Q: The target is large ribosomal subunit protein uL22 from Myxococcia: MAEGRGRSHTATLRYLRVAPRKVRLLVDMIRNRPVEDALDLLRHSNKGASTAVYKLLDSALSNVTEGELDWDLDRLYVAKAYVNEGPTMRRFRPRAMGRATRIRKRTSHVTIELGEY

The starting minibinder is: MSDRELRRRMSRKSRRAIFLFRLAIYRNADKPPKERRAALEKAARKLVRSVKGGDDAAAAIEYLEKLLEQQ

A: None of the binders here has been made or tested; all structures and binding effects are predictions.

Q: The first variant is R7N/R12K/A29P. Binder R7 grazes target E36 and D74, and loop residue A29 grazes target R43. Binder R12 forms a salt bridge and a backbone hydrogen bond with target D70 and rests against D72. Will these edits let the binder engage the target more strongly?

A: No, predicted binding is far weaker, with no reliable placement on the target. Lysine may not reproduce arginine's bonds, or proline may strain the loop, but the edits cannot be separated.

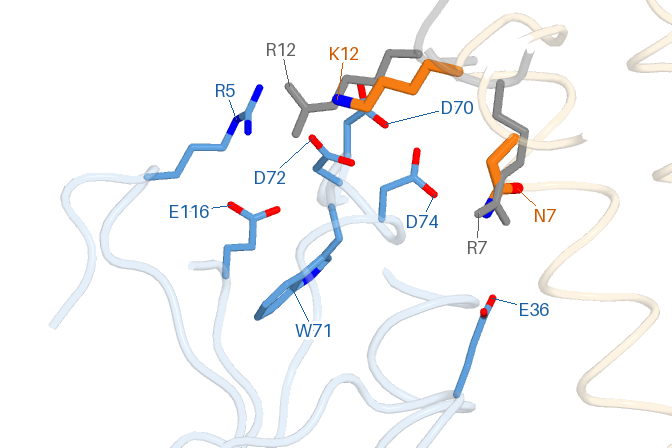
R12K and R7N near target E36, D70, D72 and D74, with old side chains gray, new ones orange and target residues blue. These views use one predicted model apiece and draw its polar contacts as dashes; some don't hold up in repeat predictions, and the text doesn't count them.

Q: Binder L23, in helix 2, lightly touches target L39 and L61. Does L23->A at least match the parent sequence?

A: No, it is predicted to fall far short, and its position becomes uncertain. Even with light contact, leucine may cover a hydrophobic patch that alanine leaves open.

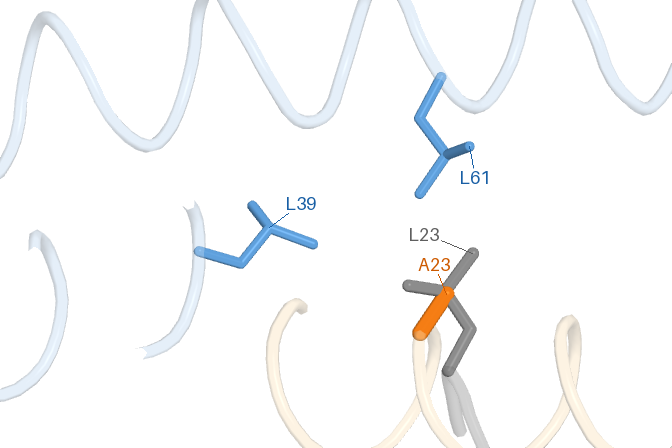
L23A beside target L39 and L61.

Q: R12K/R16M/R27F changes three helix 2 arginines. R12 holds target D70. R16 hydrogen-bonds to the backbone of target T65 and leans on L73, while R27 forms a salt bridge with target D58 and a hydrogen bond with S62. How does its affinity compare?

A: Predicted affinity falls below that of the parent sequence, without a dependable binding mode. Losing two positive charges and their hydrogen-bond donors probably suits this acidic surface poorly, though no single edit can be blamed.

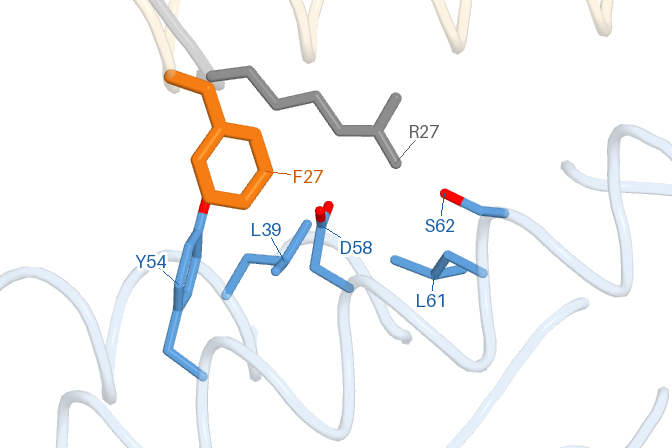
R27F, laid onto the earlier pose, near target Y54, D58 and S62.

Q: In which direction does R27->I push binding, given R27's bonds to target D58 and S62?

A: Sharply downward in the prediction, with no clear docking position. Isoleucine can make neither bond, which suggests this spot needs a long, polar side chain.

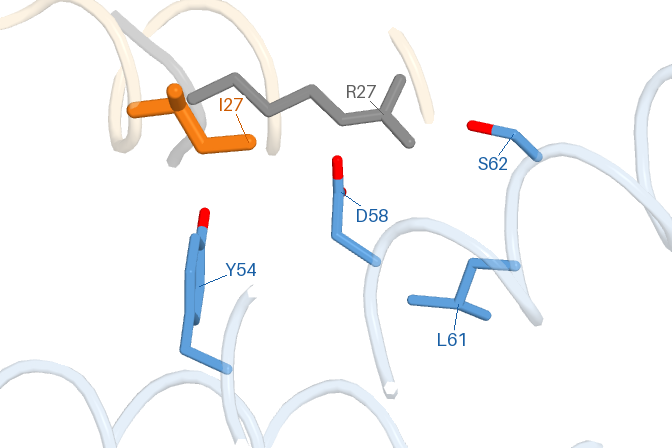
R27I, laid onto the earlier pose, near target D58, L61 and S62.

Q: Binder R22, also in helix 2, forms a salt bridge with target E36. Would R22->F bind any differently?

A: Yes, it is expected to bind much more weakly, and no convincing complex emerges. A neutral ring probably cannot replace the charge that partners the glutamate.

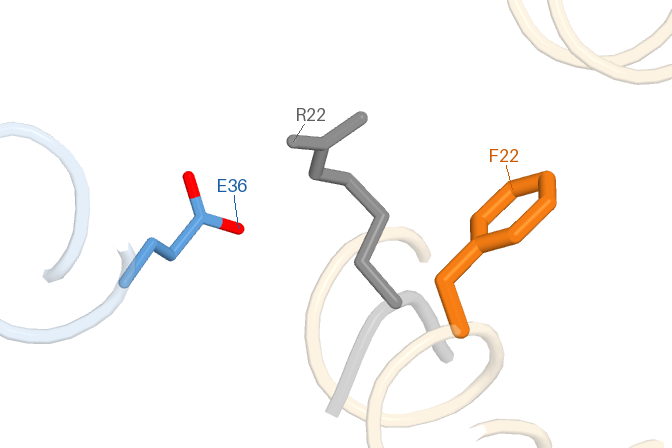
R22F, laid onto the earlier pose, beside target E36.

Q: Binder R7, in helix 1, only brushes target E36 and D74. Will R7->Y strengthen the interaction?

A: Yes, predicted binding is stronger, and this variant becomes the parent sequence. Y7 lies against target D74 and hydrogen-bonds to it, although binder R15 loses its salt bridge with target D72. A rigid ring with a hydroxyl may make steadier contact here than a flexible arginine.

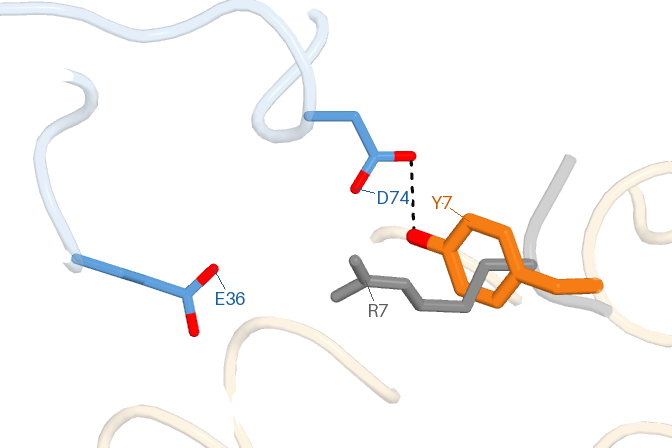
R7Y near target E36 and D74.

Q: Binder R16 hydrogen-bonds to the backbone of target T65 and rests against T65 and L73. Does R16->L clear the bar set by the new parent sequence?

A: No, it misses by a wide margin in the prediction and has no trustworthy placement. Leucine offers hydrophobic surface but no side-chain donor, so the lost hydrogen bond is a likely cause.

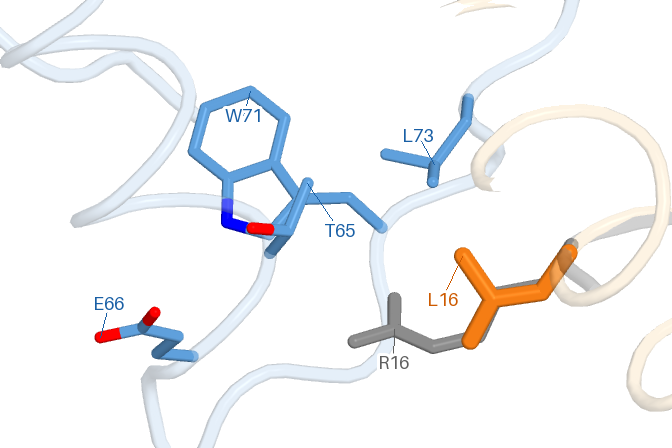
R16L, laid onto the earlier pose, near target T65 and L73.

Q: In the binder, Y7 bonds to target D74, F19 nestles against target V35, E36 and L73, and Y26 lies on target E36. How does Y7F/F19Y/Y26R compare with the parent sequence?

A: Its computed affinity is far lower, and its docking is unresolved. It removes the hydroxyl that bonds to D74, adds one in a largely hydrophobic spot and introduces a charge. This variant alone cannot show which matters.

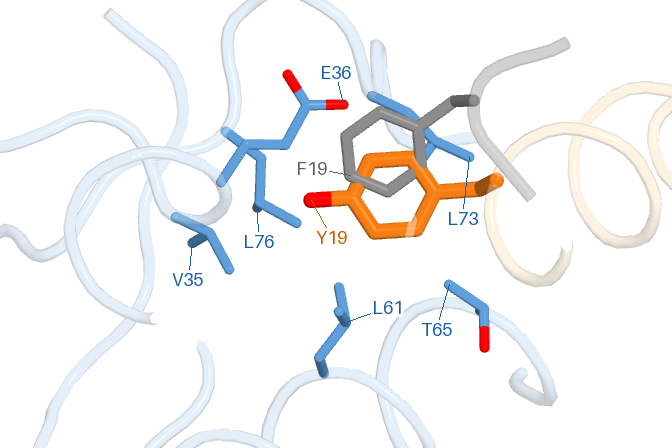
F19Y among target V35, E36, L61 and L73.

Q: Binder R12 holds target D70, R15 pairs with target D74, and L20 sits against target T65. Which way does R12K/R15G/L20R move binding?

A: Steeply downward, as modelled, with no settled arrangement. Glycine removes a salt bridge and may loosen helix 2, but the other two edits could contribute as well.

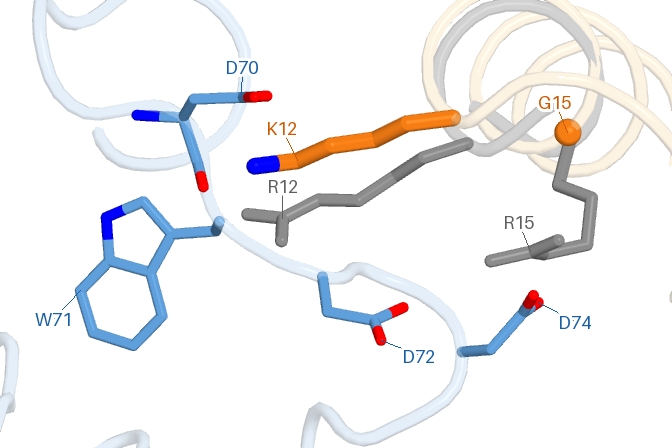
R12K and R15G, laid onto the earlier pose, near target D70, D72 and D74.

Q: Would F19->Y alone, where the ring meets target V35, E36 and L73, change binding?

A: Yes, predicted binding is much weaker, and the binder cannot be placed reliably. The added hydroxyl probably crowds the pocket or is buried without a partner. This edit could account for the decline of Y7F/F19Y/Y26R by itself.

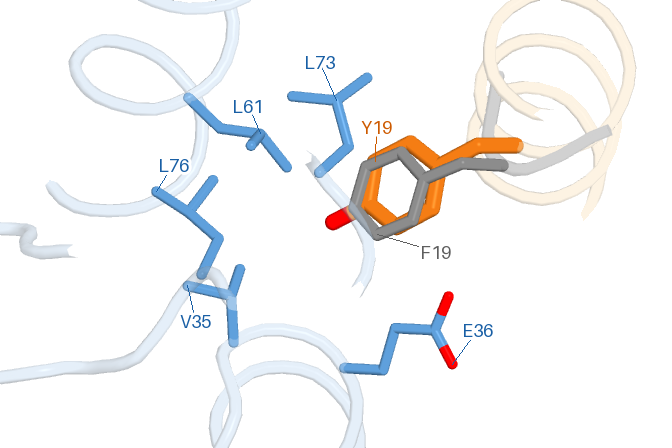
F19Y beside target V35, L61 and L73.

Q: Binder Y26, in helix 2, rests on target E36. Will Y26->R alone give a tighter hold?

A: Yes, the hold is predicted to be tighter, and the edit joins R7->Y in the parent sequence. R26 lies along target E36 and L39 and forms salt bridges with E36 and D40. Its carbon chain apparently preserves packing while its charged tip reaches two acids, a benefit hidden in the earlier combination.

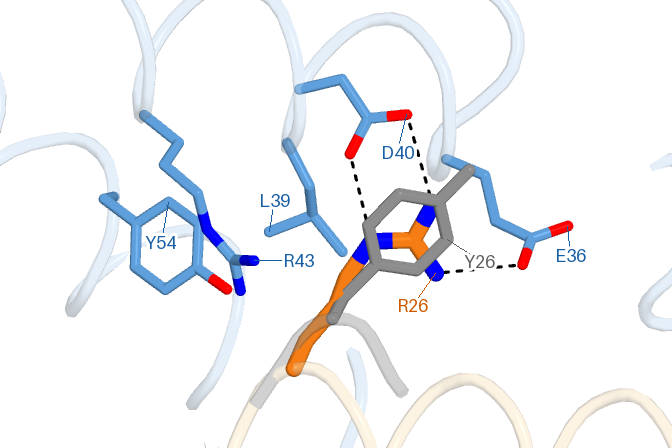
Y26R near target E36, L39, D40 and R43.

Q: Binder R22 still pairs with target E36. Is R22->G at least as good as this parent sequence?

A: No, it is computed to be far worse, with no well-defined complex. Glycine may weaken the helix, but phenylalanine also fares badly here, pointing to the salt bridge that both remove.

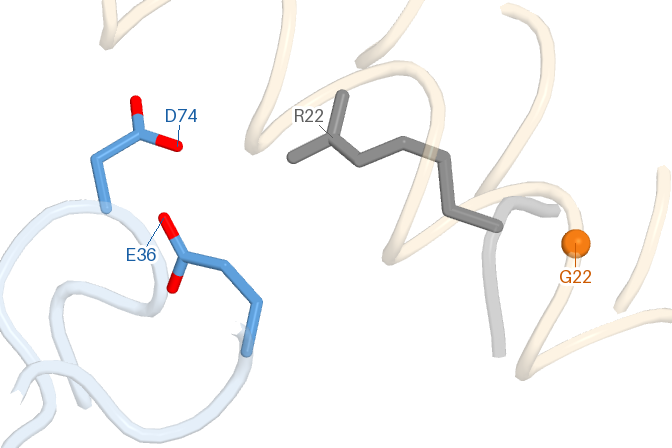
R22G near target E36 and D74.

Q: R27->K keeps the charge at the binder position that bonds to target D58 and S62. How does its affinity compare?

A: It falls short in the prediction. K27 keeps the D58 salt bridge but loses the S62 hydrogen bond, and the binder shifts. Binder R12 gains backbone bonds to target G67 and E68, and R15 switches from target D74 to D70. Binder Y7 loses its bond to D74, and F19 leaves target V35. Arginine's broader tip seems to fix the binder's position by holding two partners at once.

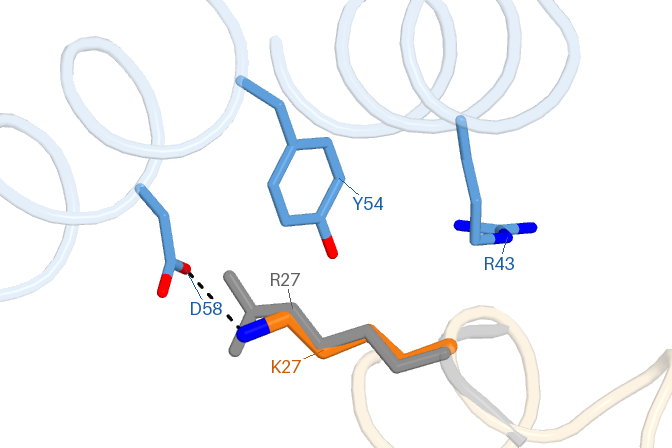
R27K near target R43, Y54 and D58, with the old binder laid onto the new pose.

Q: Binder R12 bonds to target D70 through both side chain and backbone, and leans on D72. In which direction does R12->H push binding?

A: Far downward, by prediction. H12 merely skims target D70, W71 and D72. Shorter and mostly neutral, histidine seems unable to grip this acidic loop.

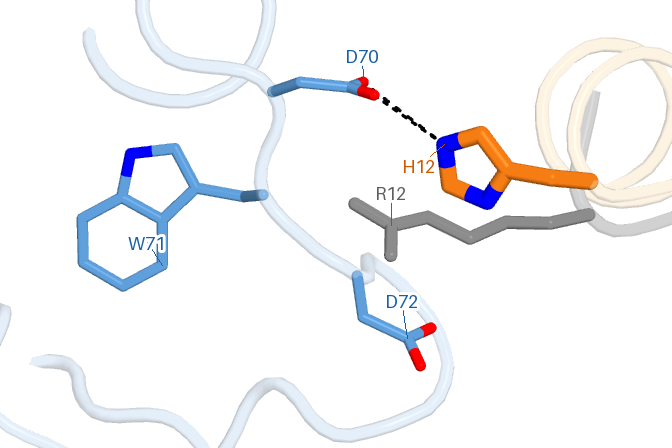
R12H beside target D70, W71 and D72.

Q: Would R12->N, replacing the same contacts with D70 and D72, bind differently from the parent sequence?

A: Yes, much more weakly in the model. N12 makes only faint contact with target D70. As with histidine, polarity without reach and charge appears insufficient.

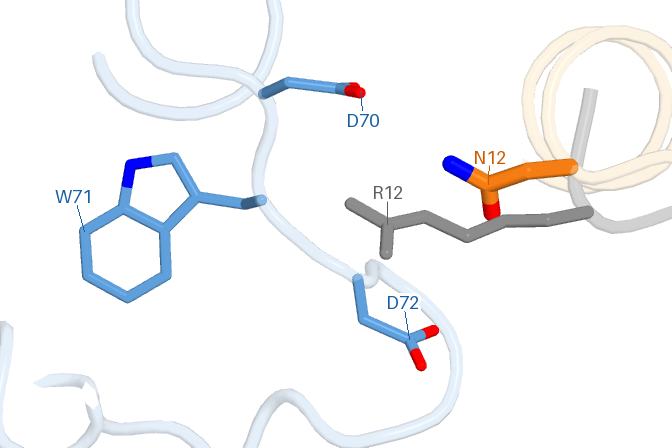
R12N beside target D70, W71 and D72.

Q: Binder L6 in helix 1 and K42 in helix 3 have no lasting target contact, and loop residue A29 just brushes target R43. Will L6E/A29T/K42A engage the target more strongly?

A: Yes, predicted binding improves, and all three edits enter the parent sequence. E6 and A42 make no lasting contact either, and T29 still only brushes R43. The contacts do not explain the gain, and no edit can be singled out.

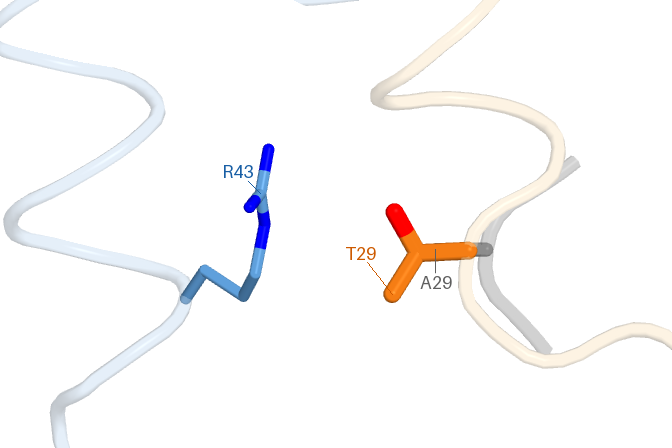
A29T beside target R43.

Q: Binder L20 now sits against target T65 and L73, T29 grazes target R43, and Q70 in helix 4 has no regular target contact. Does L20F/T29A/Q70E meet the standard of the parent sequence?

A: No, it is predicted to fall well below it. F20 keeps both neighbors, A29 grazes R43, and binder E70 stays clear, but binder F19 loses contact with target V35. The bulkier ring may disturb the adjacent packing, though its effect is not isolated.

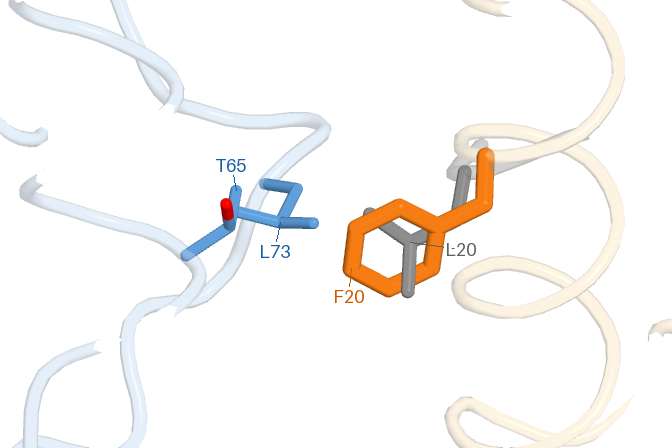
L20F beside target T65 and L73.

Q: How does L20->M, replacing the leucine against target T65 and L73, compare in affinity?

A: Its predicted affinity is far below that of the parent sequence. M20 keeps no consistent target contact. Methionine is also hydrophobic, so leucine's compact, branched shape may be what fits here.

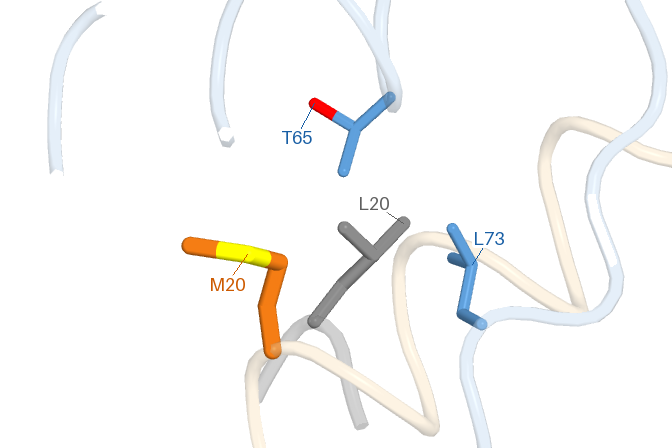
L20M near target T65 and L73.

Q: Which design is best overall?

A: The one carrying L6E/R7Y/Y26R/A29T/K42A, predicted to bind far better than the start, with a confidently modelled interface: MSDREEYRRMSRKSRRAIFLFRLAIRRNTDKPPKERRAALEAAARKLVRSVKGGDDAAAAIEYLEKLLEQQ

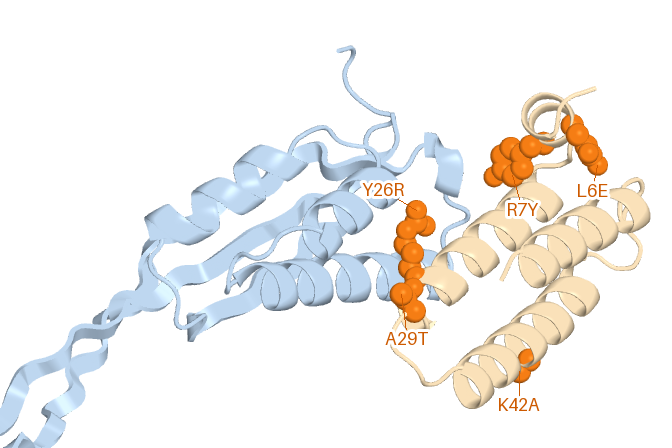
The final complex, with the target pale blue, the binder pale orange and side chains that differ from the start shown as orange spheres.

Q: What does this target want from a binder?

A: The predictions favor a helix with a hydrophobic center surrounded by arginines. At the center, binder F19 meets target V35, E36, L61 and L73, L20 meets T65 and L73, and L23 meets L61.

Around it, binder R12 grips target D70, R15 pairs with D74, and R16 bonds to the T65 backbone. Binder R22 pairs with target E36 and D74, R26 with E36 and D40, and R27 holds D58 and S62. From helix 1, Y7 adds a hydrogen bond to target D74, at a position where the predictions prefer tyrosine to arginine.

They disfavor neutral replacements for the arginines at binder positions 12, 16, 22 and 27, and even lysine at 27. The center appears to need an exact fit, so the edits to avoid there are a hydroxyl on F19, methionine in place of L20 and trimming L23 to alanine.